# Minibinder variants against a TIR domain-containing protein

The target is a TIR domain-containing protein from Actinomycetes.

Target sequence: MAEQRYLIFISYRGSDQNWATEFVYARMTEAFGADTVFKAGNALRAGESYPPVLRRQAVACPVMLVCIGPGWLDAGTPDAGRRLDSPDDWVRLEITLSLHAGNHVVPLLIGNHDEVRIPTKDQIPEDLRDLIDRQAHRLTPGAGLDVTVPMLVERLVELVPELGERRTGAAARRDATTPTPAPAPAPAPAPAPGNATPVSLSSALDAAGRPDLW

Starting binder: SKKSLKEMSDSELIILAFELYREMGESKGYKADRKRFMLELVEFIEGMSRKELIEFIEFFLERR

Predicted complex (target, then binder):
Amino acid sequence: MAEQRYLIFISYRGSDQNWATEFVYARMTEAFGADTVFKAGNALRAGESYPPVLRRQAVACPVMLVCIGPGWLDAGTPDAGRRLDSPDDWVRLEITLSLHAGNHVVPLLIGNHDEVRIPTKDQIPEDLRDLIDRQAHRLTPGAGLDVTVPMLVERLVELVPELGERRTGAAARRDATTPTPAPAPAPAPAPAPGNATPVSLSSALDAAGRPDLW
Amino acid sequence: SKKSLKEMSDSELIILAFELYREMGESKGYKADRKRFMLELVEFIEGMSRKELIEFIEFFLERR
Repeated sequence: MAEQRYLIFISYRGSDQNWATEFVYARMTEAFGADTVFKAGNALRAGESYPPVLRRQAVACPVMLVCIGPGWLDAGTPDAGRRLDSPDDWVRLEITLSLHAGNHVVPLLIGNHDEVRIPTKDQIPEDLRDLIDRQAHRLTPGAGLDVTVPMLVERLVELVPELGERRTGAAARRDATTPTPAPAPAPAPAPAPGNATPVSLSSALDAAGRPDLW
Repeated sequence: SKKSLKEMSDSELIILAFELYREMGESKGYKADRKRFMLELVEFIEGMSRKELIEFIEFFLERR
């Protein structure tokens, strides 16, 4: 996991259209290889704290595909209310982080116009409002997917040229287990500002002048 | 109106921590783009409890 560099993060709500998310995953891995596409399983999110690896990938992946089906906006329970309004909602967190990292966040509207529309500003939390200003891509089930999925692939390559290098084009179809090396990110700077010493909270707090917080 | 740190969402806390972390790095002459500062922060805070993250934020707010 740590040695792979993913370029596409698939964000979804597990209570929404699960088959559509699996379809998007299958089409993106077919286009770019499984080592390019990150999608956490539903079991990793059930009953667990939001894993640090998911935060890292939401920031690191230059593309986030946000799968918005008919159940995405209003998911929740009568007792707890809408998940998007919860301060600890994982979907809200990952999208907010990706937007703040300056990533290409692409809403995928999965369904017909009468089933799914881009949310309005009144319908989403303020920290997600930049999402609805992004150019969405619609995936309507049916024969049109043979056109709209390739169009999405071409748009993603235009947004992130490195994806063009990951393509499983006419030369060879790559299987899901074949890694495609990505350029390594530059070495991480010191964990606290101005401190070249790695990598512990106590070292970072020393650099910030607060060793007493440990 | 301002929220207290204890009322903030996880995303609000992490974004605030990121801005403070970036400001300190820049004030000490470290230059990185926004994404690199954010990646450094999320790896740095790995394993922090919510309480530890709030204490980290409070420390930086005292020293702005």

All structures and binding outcomes here are computed predictions, not measurements.

1. Q: What's the binding outcome of D10S with E62D? A: A predicted reduction, so the starting design remains the reference. Binder Asp10, on the first helix, makes a backbone hydrogen bond with target Pro87, whereas serine only brushes target Asp88. A backbone bond needs no particular side chain, so its loss may reflect a local shift. Binder position 62 stays off the target either way.

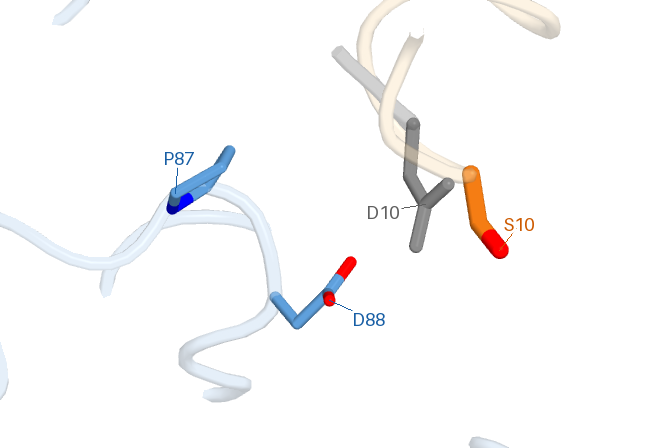
D10S near target Pro87 and Asp88, with the old side chain gray, the new one orange and target residues blue. In every panel, a dashed line is a polar contact in that particular model; some don't hold up in repeat predictions, and the text doesn't count them.

2. Q: If I introduce I14Q and F59W, does binding go down? A: Yes, predicted binding drops sharply, and the complex cannot be modelled reliably. Binder Ile14 rests against target Leu93 and Leu97, a greasy patch that probably suits polar glutamine poorly. Binder Phe59 meets target Ala208, Arg210 and Leu213, where tryptophan needs more room. Either replacement could be responsible.

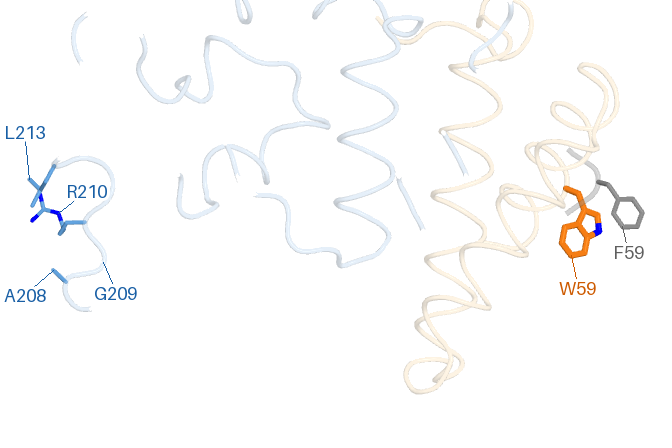
F59W beside target Ala208, Arg210 and Leu213.

3. Q: Would you keep the S11P, M48L variant or drop it? A: Drop it; predicted binding suffers badly and the binder's placement becomes uncertain. Binder Ser11 touches target Leu93 and Thr96 and hydrogen-bonds to Asp127. Proline has neither a hydroxyl nor a backbone NH to offer. Binder Met48, in a loop, has no lasting target contact here, but its replacement may contribute too.

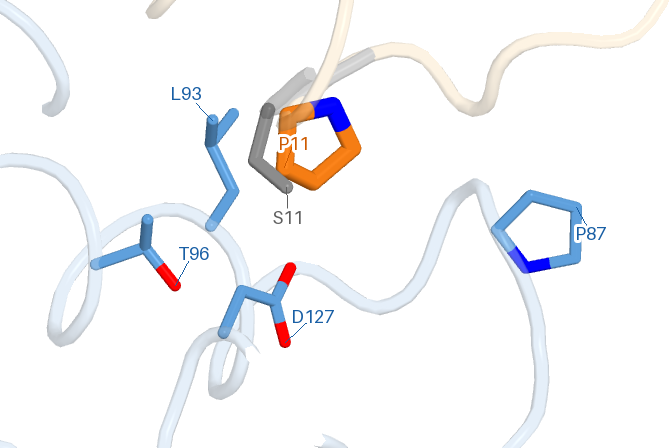
S11P laid onto the reference pose, near target Leu93, Thr96 and Asp127.

4. Q: Which binds more tightly, the D10F, R36E variant or the reference? A: The reference does, by prediction. Binder Phe10 only grazes target Arg55 and Asp88, and the backbone bond to Pro87 disappears. Binder Ile15 gains contact with target Thr96, but binder Ser11 loses its bond to target Asp127, plausibly a poor trade. The charge reversal at binder position 36 touches no target residue consistently.

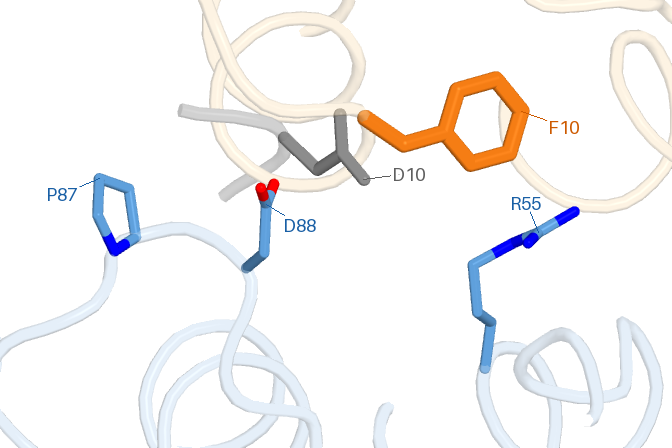
D10F with target Arg55, Pro87 and Asp88.

5. Q: Is the Y21G, L39F variant worse at binding than the reference? A: Yes, it is predicted to be much worse, with no dependable binding arrangement. Binder Leu39 fits against target Val59 and Ala60, where a rigid ring may be too bulky. Binder Tyr21 has no stable target contact, but flexible glycine could weaken the first helix.

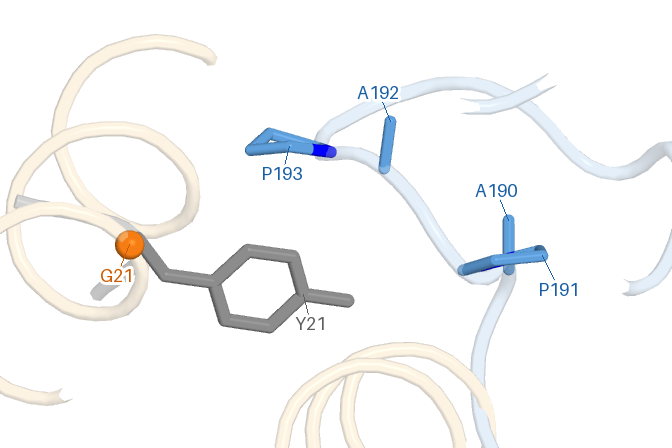
Y21G laid onto the reference pose, near target Ala190, Pro191, Ala192 and Pro193.

6. Q: Is the effect of Y21R with E40I on affinity enhancing, neutral or detrimental? A: Strongly detrimental in the prediction, which finds no convincing complex. Neither binder Tyr21 nor Glu40 regularly touches the target in the reference, so contacts do not explain this. Both Tyr21 replacements accompany large losses, which could mean the ring supports the binder's fold.

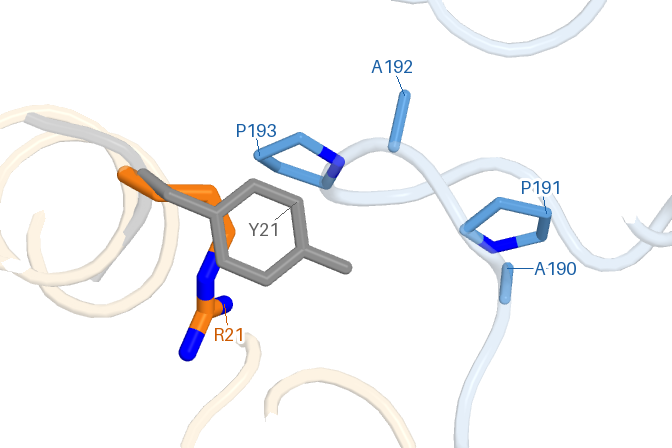
Y21R laid onto the reference pose, near target Ala190, Pro191, Ala192 and Pro193.

7. Q: What happens to binding with R36L and E46Y? A: A large predicted reduction, with the docking left unresolved. Binder Glu46 lies in a loop against target Pro52, and tyrosine might crowd that spot. Binder Arg36 makes no persistent target contact. Both replacements swap charged side chains for more hydrophobic ones, and their effects cannot be separated.

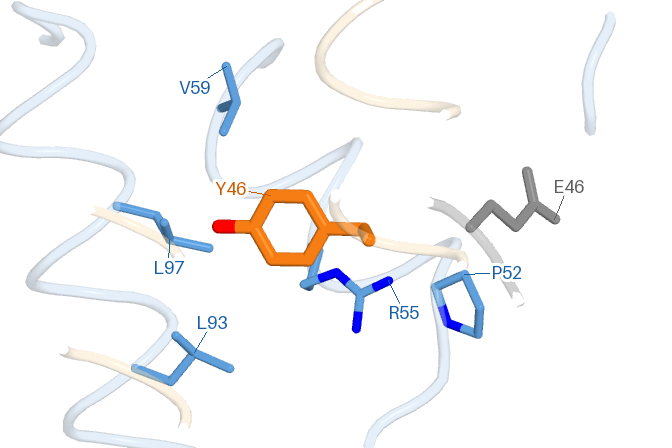
E46Y laid onto the reference pose, near target Pro52, Arg55 and Val59.

8. Q: If I introduce K35F and R63Y, does binding fall? A: Yes, it is predicted to fall steeply, and no trustworthy pose emerges. Binder Lys35 hydrogen-bonds to the backbone of target Ala60 and to Asn103, which a phenylalanine side chain cannot do. Removing binder Arg63 should ease repulsion from target Arg210, but any such benefit fails to rescue the pair.

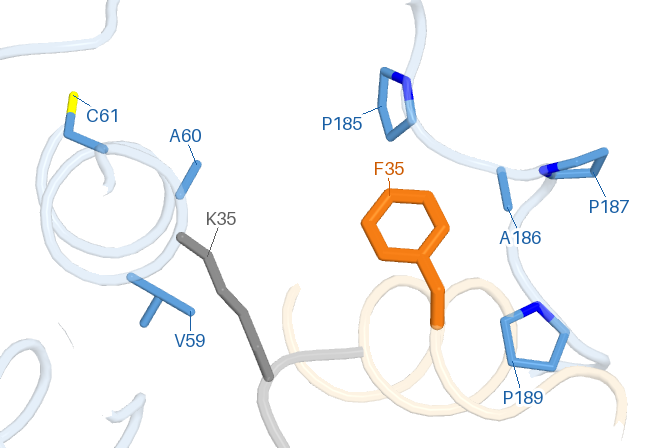
K35F laid onto the reference pose, near target Val59, Ala60 and Cys61.

9. Q: Would you keep or drop V42T with F56V? A: Drop it; predicted binding suffers. Binder Thr42, like valine, only skims target Arg55, Arg56 and Val59. Shrinking binder Phe56 exchanges a faint touch on target Leu205 for one on Leu213. The binder shifts, and its Tyr21, Lys35 and Phe60 gain contacts, so the contacts alone do not account for the loss.

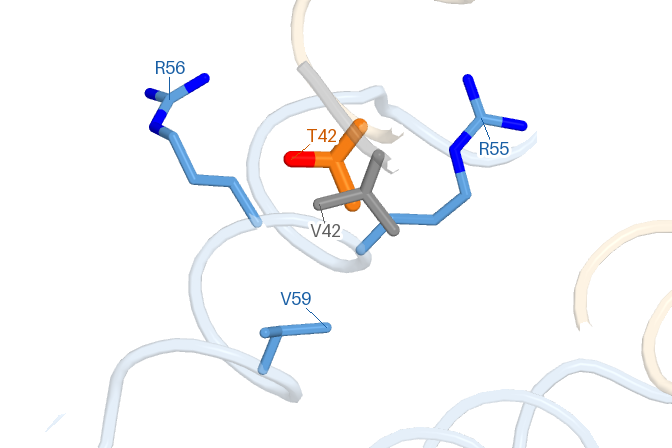
V42T facing target Arg55, Arg56 and Val59.

10. Q: Which is the tighter binder, the K35S, E62N variant or the reference? A: The reference, by a wide predicted margin; the variant cannot be placed with confidence. Serine is probably too short to reach target Ala60 and Asn103 as binder Lys35 does. Binder Glu62 is off the interface. Together with K35F, this suggests position 35 needs a long hydrogen-bond donor, though neither variant isolates it.

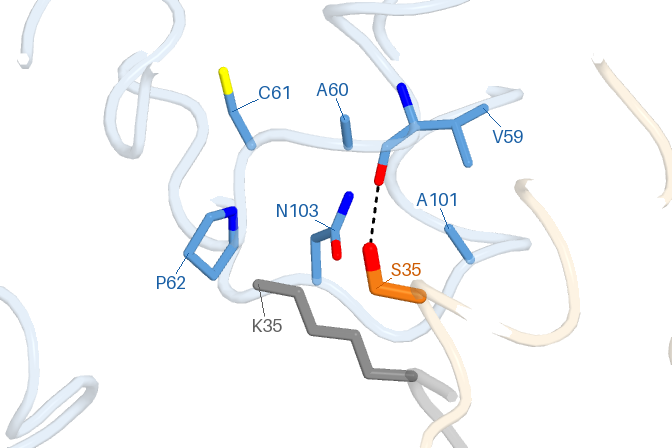
K35S near target Ala60, Pro62 and Asn103.

11. Q: Is the I54M, F59E variant worse at binding than the reference? A: No, it is predicted to be better, and it becomes the reference. Binder position 59 gives up target Ala208, Arg210 and Leu213, and the glutamate lightly touches Ser200, Leu201 and Trp214. Binder position 54 stays off the target. As the pose shifts, binder Ile15 reaches target Thr96, Phe60 reaches Leu201, and Arg63 reaches Trp214. The gain may come from this reseating.

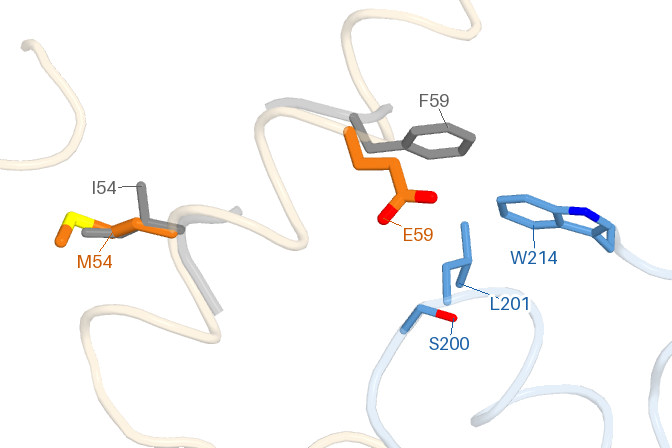
F59E and I54M with target Ser200, Leu201 and Trp214, the old binder laid onto the new pose.

12. Q: How would you classify I15E with M48K: enhancing, neutral or detrimental? A: Severely detrimental to predicted affinity, leaving the binding mode in doubt. Binder Ile15 lies against target Thr96 and His100, and glutamate puts a charge there. Lysine adds another at binder loop position 48, where methionine has no regular target contact. This variant alone cannot tell the two apart.

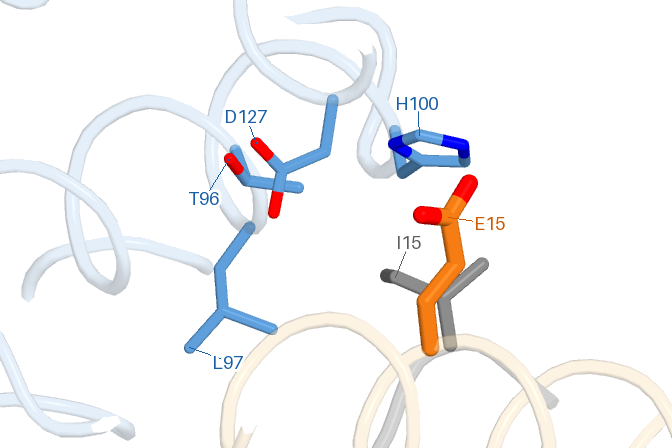
I15E laid onto the reference pose, near target Thr96, His100 and Asp127.

13. Q: What's the binding outcome of I15E with R50V? A: No meaningful predicted shift, and the reference is retained. In a different pose, binder Glu15 loses target Thr96 but touches and hydrogen-bonds to His100. Binder position 50 remains away from the target. An acid can evidently be tolerated at position 15, which makes M48K the likelier cause of the previous loss.

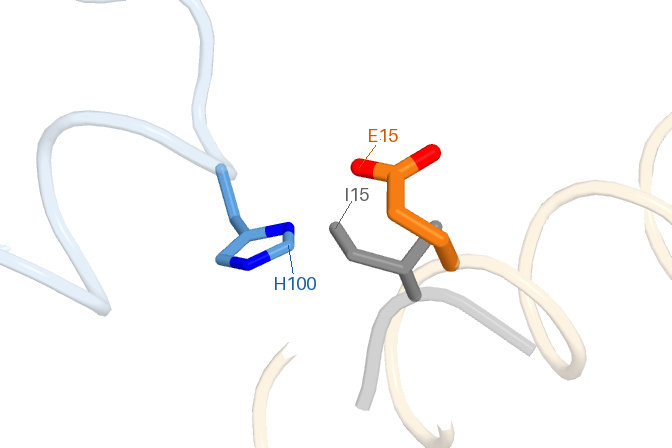
I15E beside target His100, the old binder laid onto the new pose.

14. Q: If I introduce K28Q and F56H, does binding go down? A: Yes, the predicted drop is large, with no credible docked structure. In the reference, binder Lys28 hydrogen-bonds to the backbones of target Leu213 and Trp214, while binder Phe56 leans on target Leu201. Shorter, uncharged glutamine may miss those bonds, and polar histidine is probably a poorer partner for leucine.

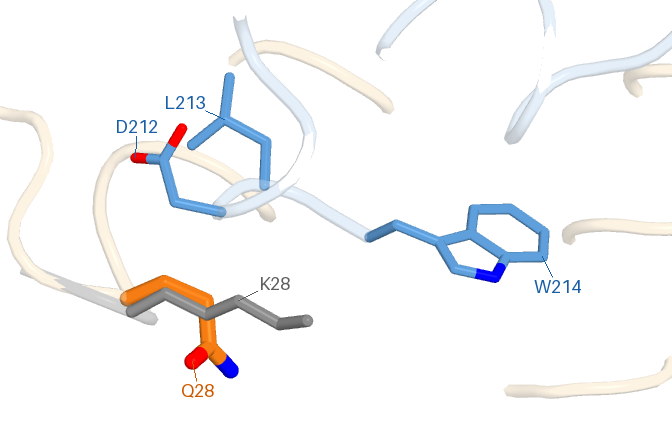
K28Q laid onto the reference pose, near target Asp212, Leu213 and Trp214.

15. Q: Keep the D10Q, E40I variant or drop it? A: Drop it; binding is predicted to weaken. Binder Gln10 loses the backbone bond to target Pro87 and hardly reaches Asp88. Binder Ile40 trades glutamate's salt bridge with target Arg210 for contact with Ala204, Leu205 and Ala208. Binder Ile15 and Phe37 gain leucine contacts, while Tyr21 and Lys28 lose their packing against target Leu213. The new hydrophobic contacts apparently do not repay the losses.

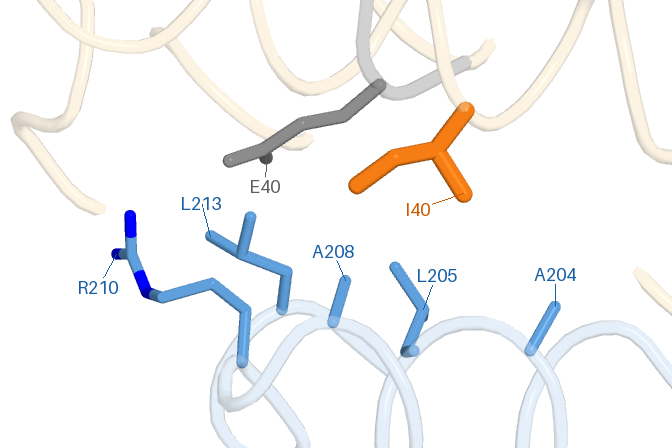
E40I among target Ala204, Leu205, Ala208 and Arg210.

16. Q: Which binds more tightly, the K28Y, E59M variant or the reference? A: The reference, and the predicted gap is large. Binder Tyr28 leaves target Leu213 and Trp214 for Ala207 and a hydrogen bond to the backbone of Ala208. Binder Met59 settles against target Leu205, Arg210 and Leu213. The pose shifts: binder Tyr21 and Val42 gain contacts, but Asp10 loses target Pro87 and Asp88, and Ser11 loses Thr96. Added packing here may pull the first helix out of place.

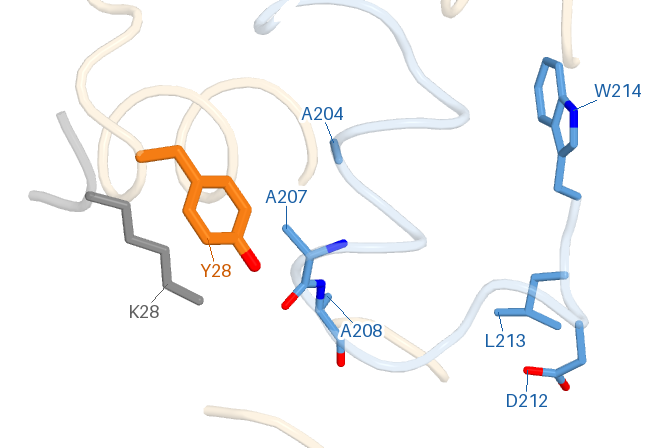
K28Y near target Ala207, Ala208, Leu213 and Trp214.

17. Q: Is the D10L, I15D variant a worse binder than the reference? A: No, it is predicted to be better, and it takes over as the reference. The pose is different. Binder Leu10 leaves target Pro87 and Asp88 to sit lightly by Leu93, Thr96 and Asp127, while binder Asp15 just reaches target His100. The Pro87 bond is therefore dispensable in this arrangement. Such faint contacts explain little, so the benefit probably lies in the new seating.

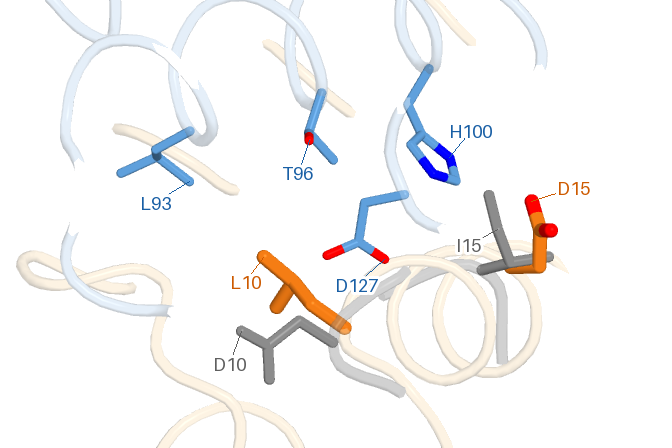
D10L and I15D with target Leu93, Thr96, His100 and Asp127, the old binder laid onto the new pose.

18. Q: Is S9G with R63Y enhancing, neutral or detrimental? A: Strongly detrimental to predicted affinity, so the reference stands. Binder Arg63 now forms a salt bridge with target Asp206, which tyrosine gives up to lie against Arg210. Binder Gly9 loses serine's slight contact with target Asp127, and binder Ser11 loses its hydrogen bond there. Binder Tyr21 gains target Val199, seemingly little compensation for two polar links.

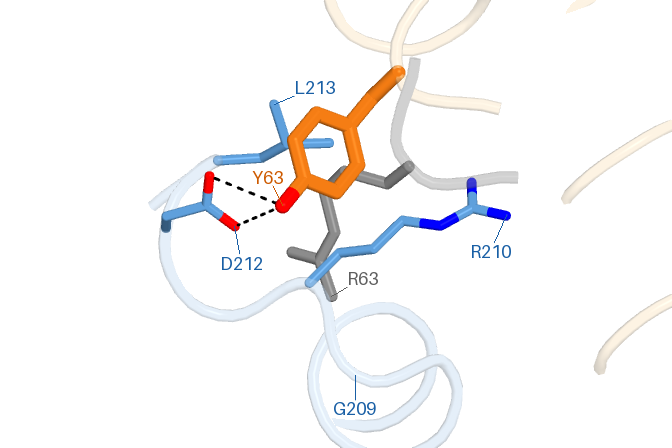
R63Y near target Arg210, Asp212 and Leu213, the old binder laid onto the new pose.

The best design is variant 17, carrying D10L, I15D, I54M and F59E. It is predicted to bind far better than the start, with a confidently modelled interface.

Final binder: SKKSLKEMSLSELIDLAFELYREMGESKGYKADRKRFMLELVEFIEGMSRKELMEFIEEFLERR

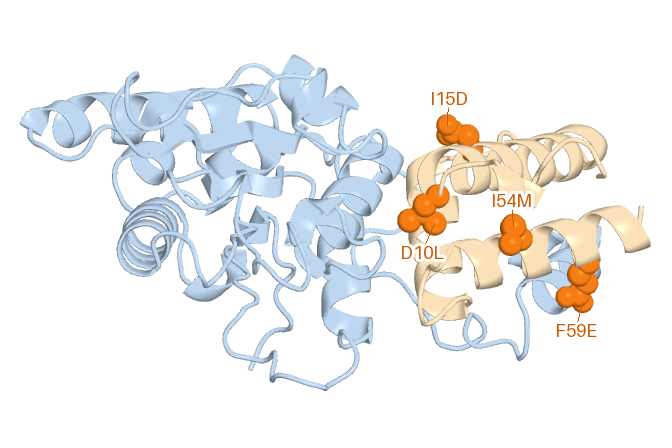
The final complex, target pale blue and binder pale orange, with side chains that differ from the start as orange spheres.

What does this target want? The predictions favor a hydrophobic center on the binder's second helix and following loop. Binder Met38, Leu39, Val42 and Met48 together cover target Arg55, Val59, Ala60, Leu97, His100 and Ala101, with binder Ile14 and Arg34 also against His100. A second patch sets the rings of binder Phe44, Phe56 and Phe60 against target Leu201 and Leu205.

Around these, the predictions favor specific polar partners. Binder Ser11 supplies a small hydrogen-bonding group for target His100 and Asp127, and Lys35 a long donor for target Asn103 and the backbones of Val59 and Ala60. Binder Glu43 pairs with target Arg56, and binder Arg63 with target Asp206. Leucine at binder position 10, acids at 15 and 59, and methionine at 54 accompany the predicted gains, apparently by changing how the binder sits.

The predictions argue against removing those polar anchors, making Ile14 or Phe56 polar, enlarging Leu39, or replacing Tyr21, Lys28 or Met48. Because replacements always come in pairs, each of these warnings is an inference.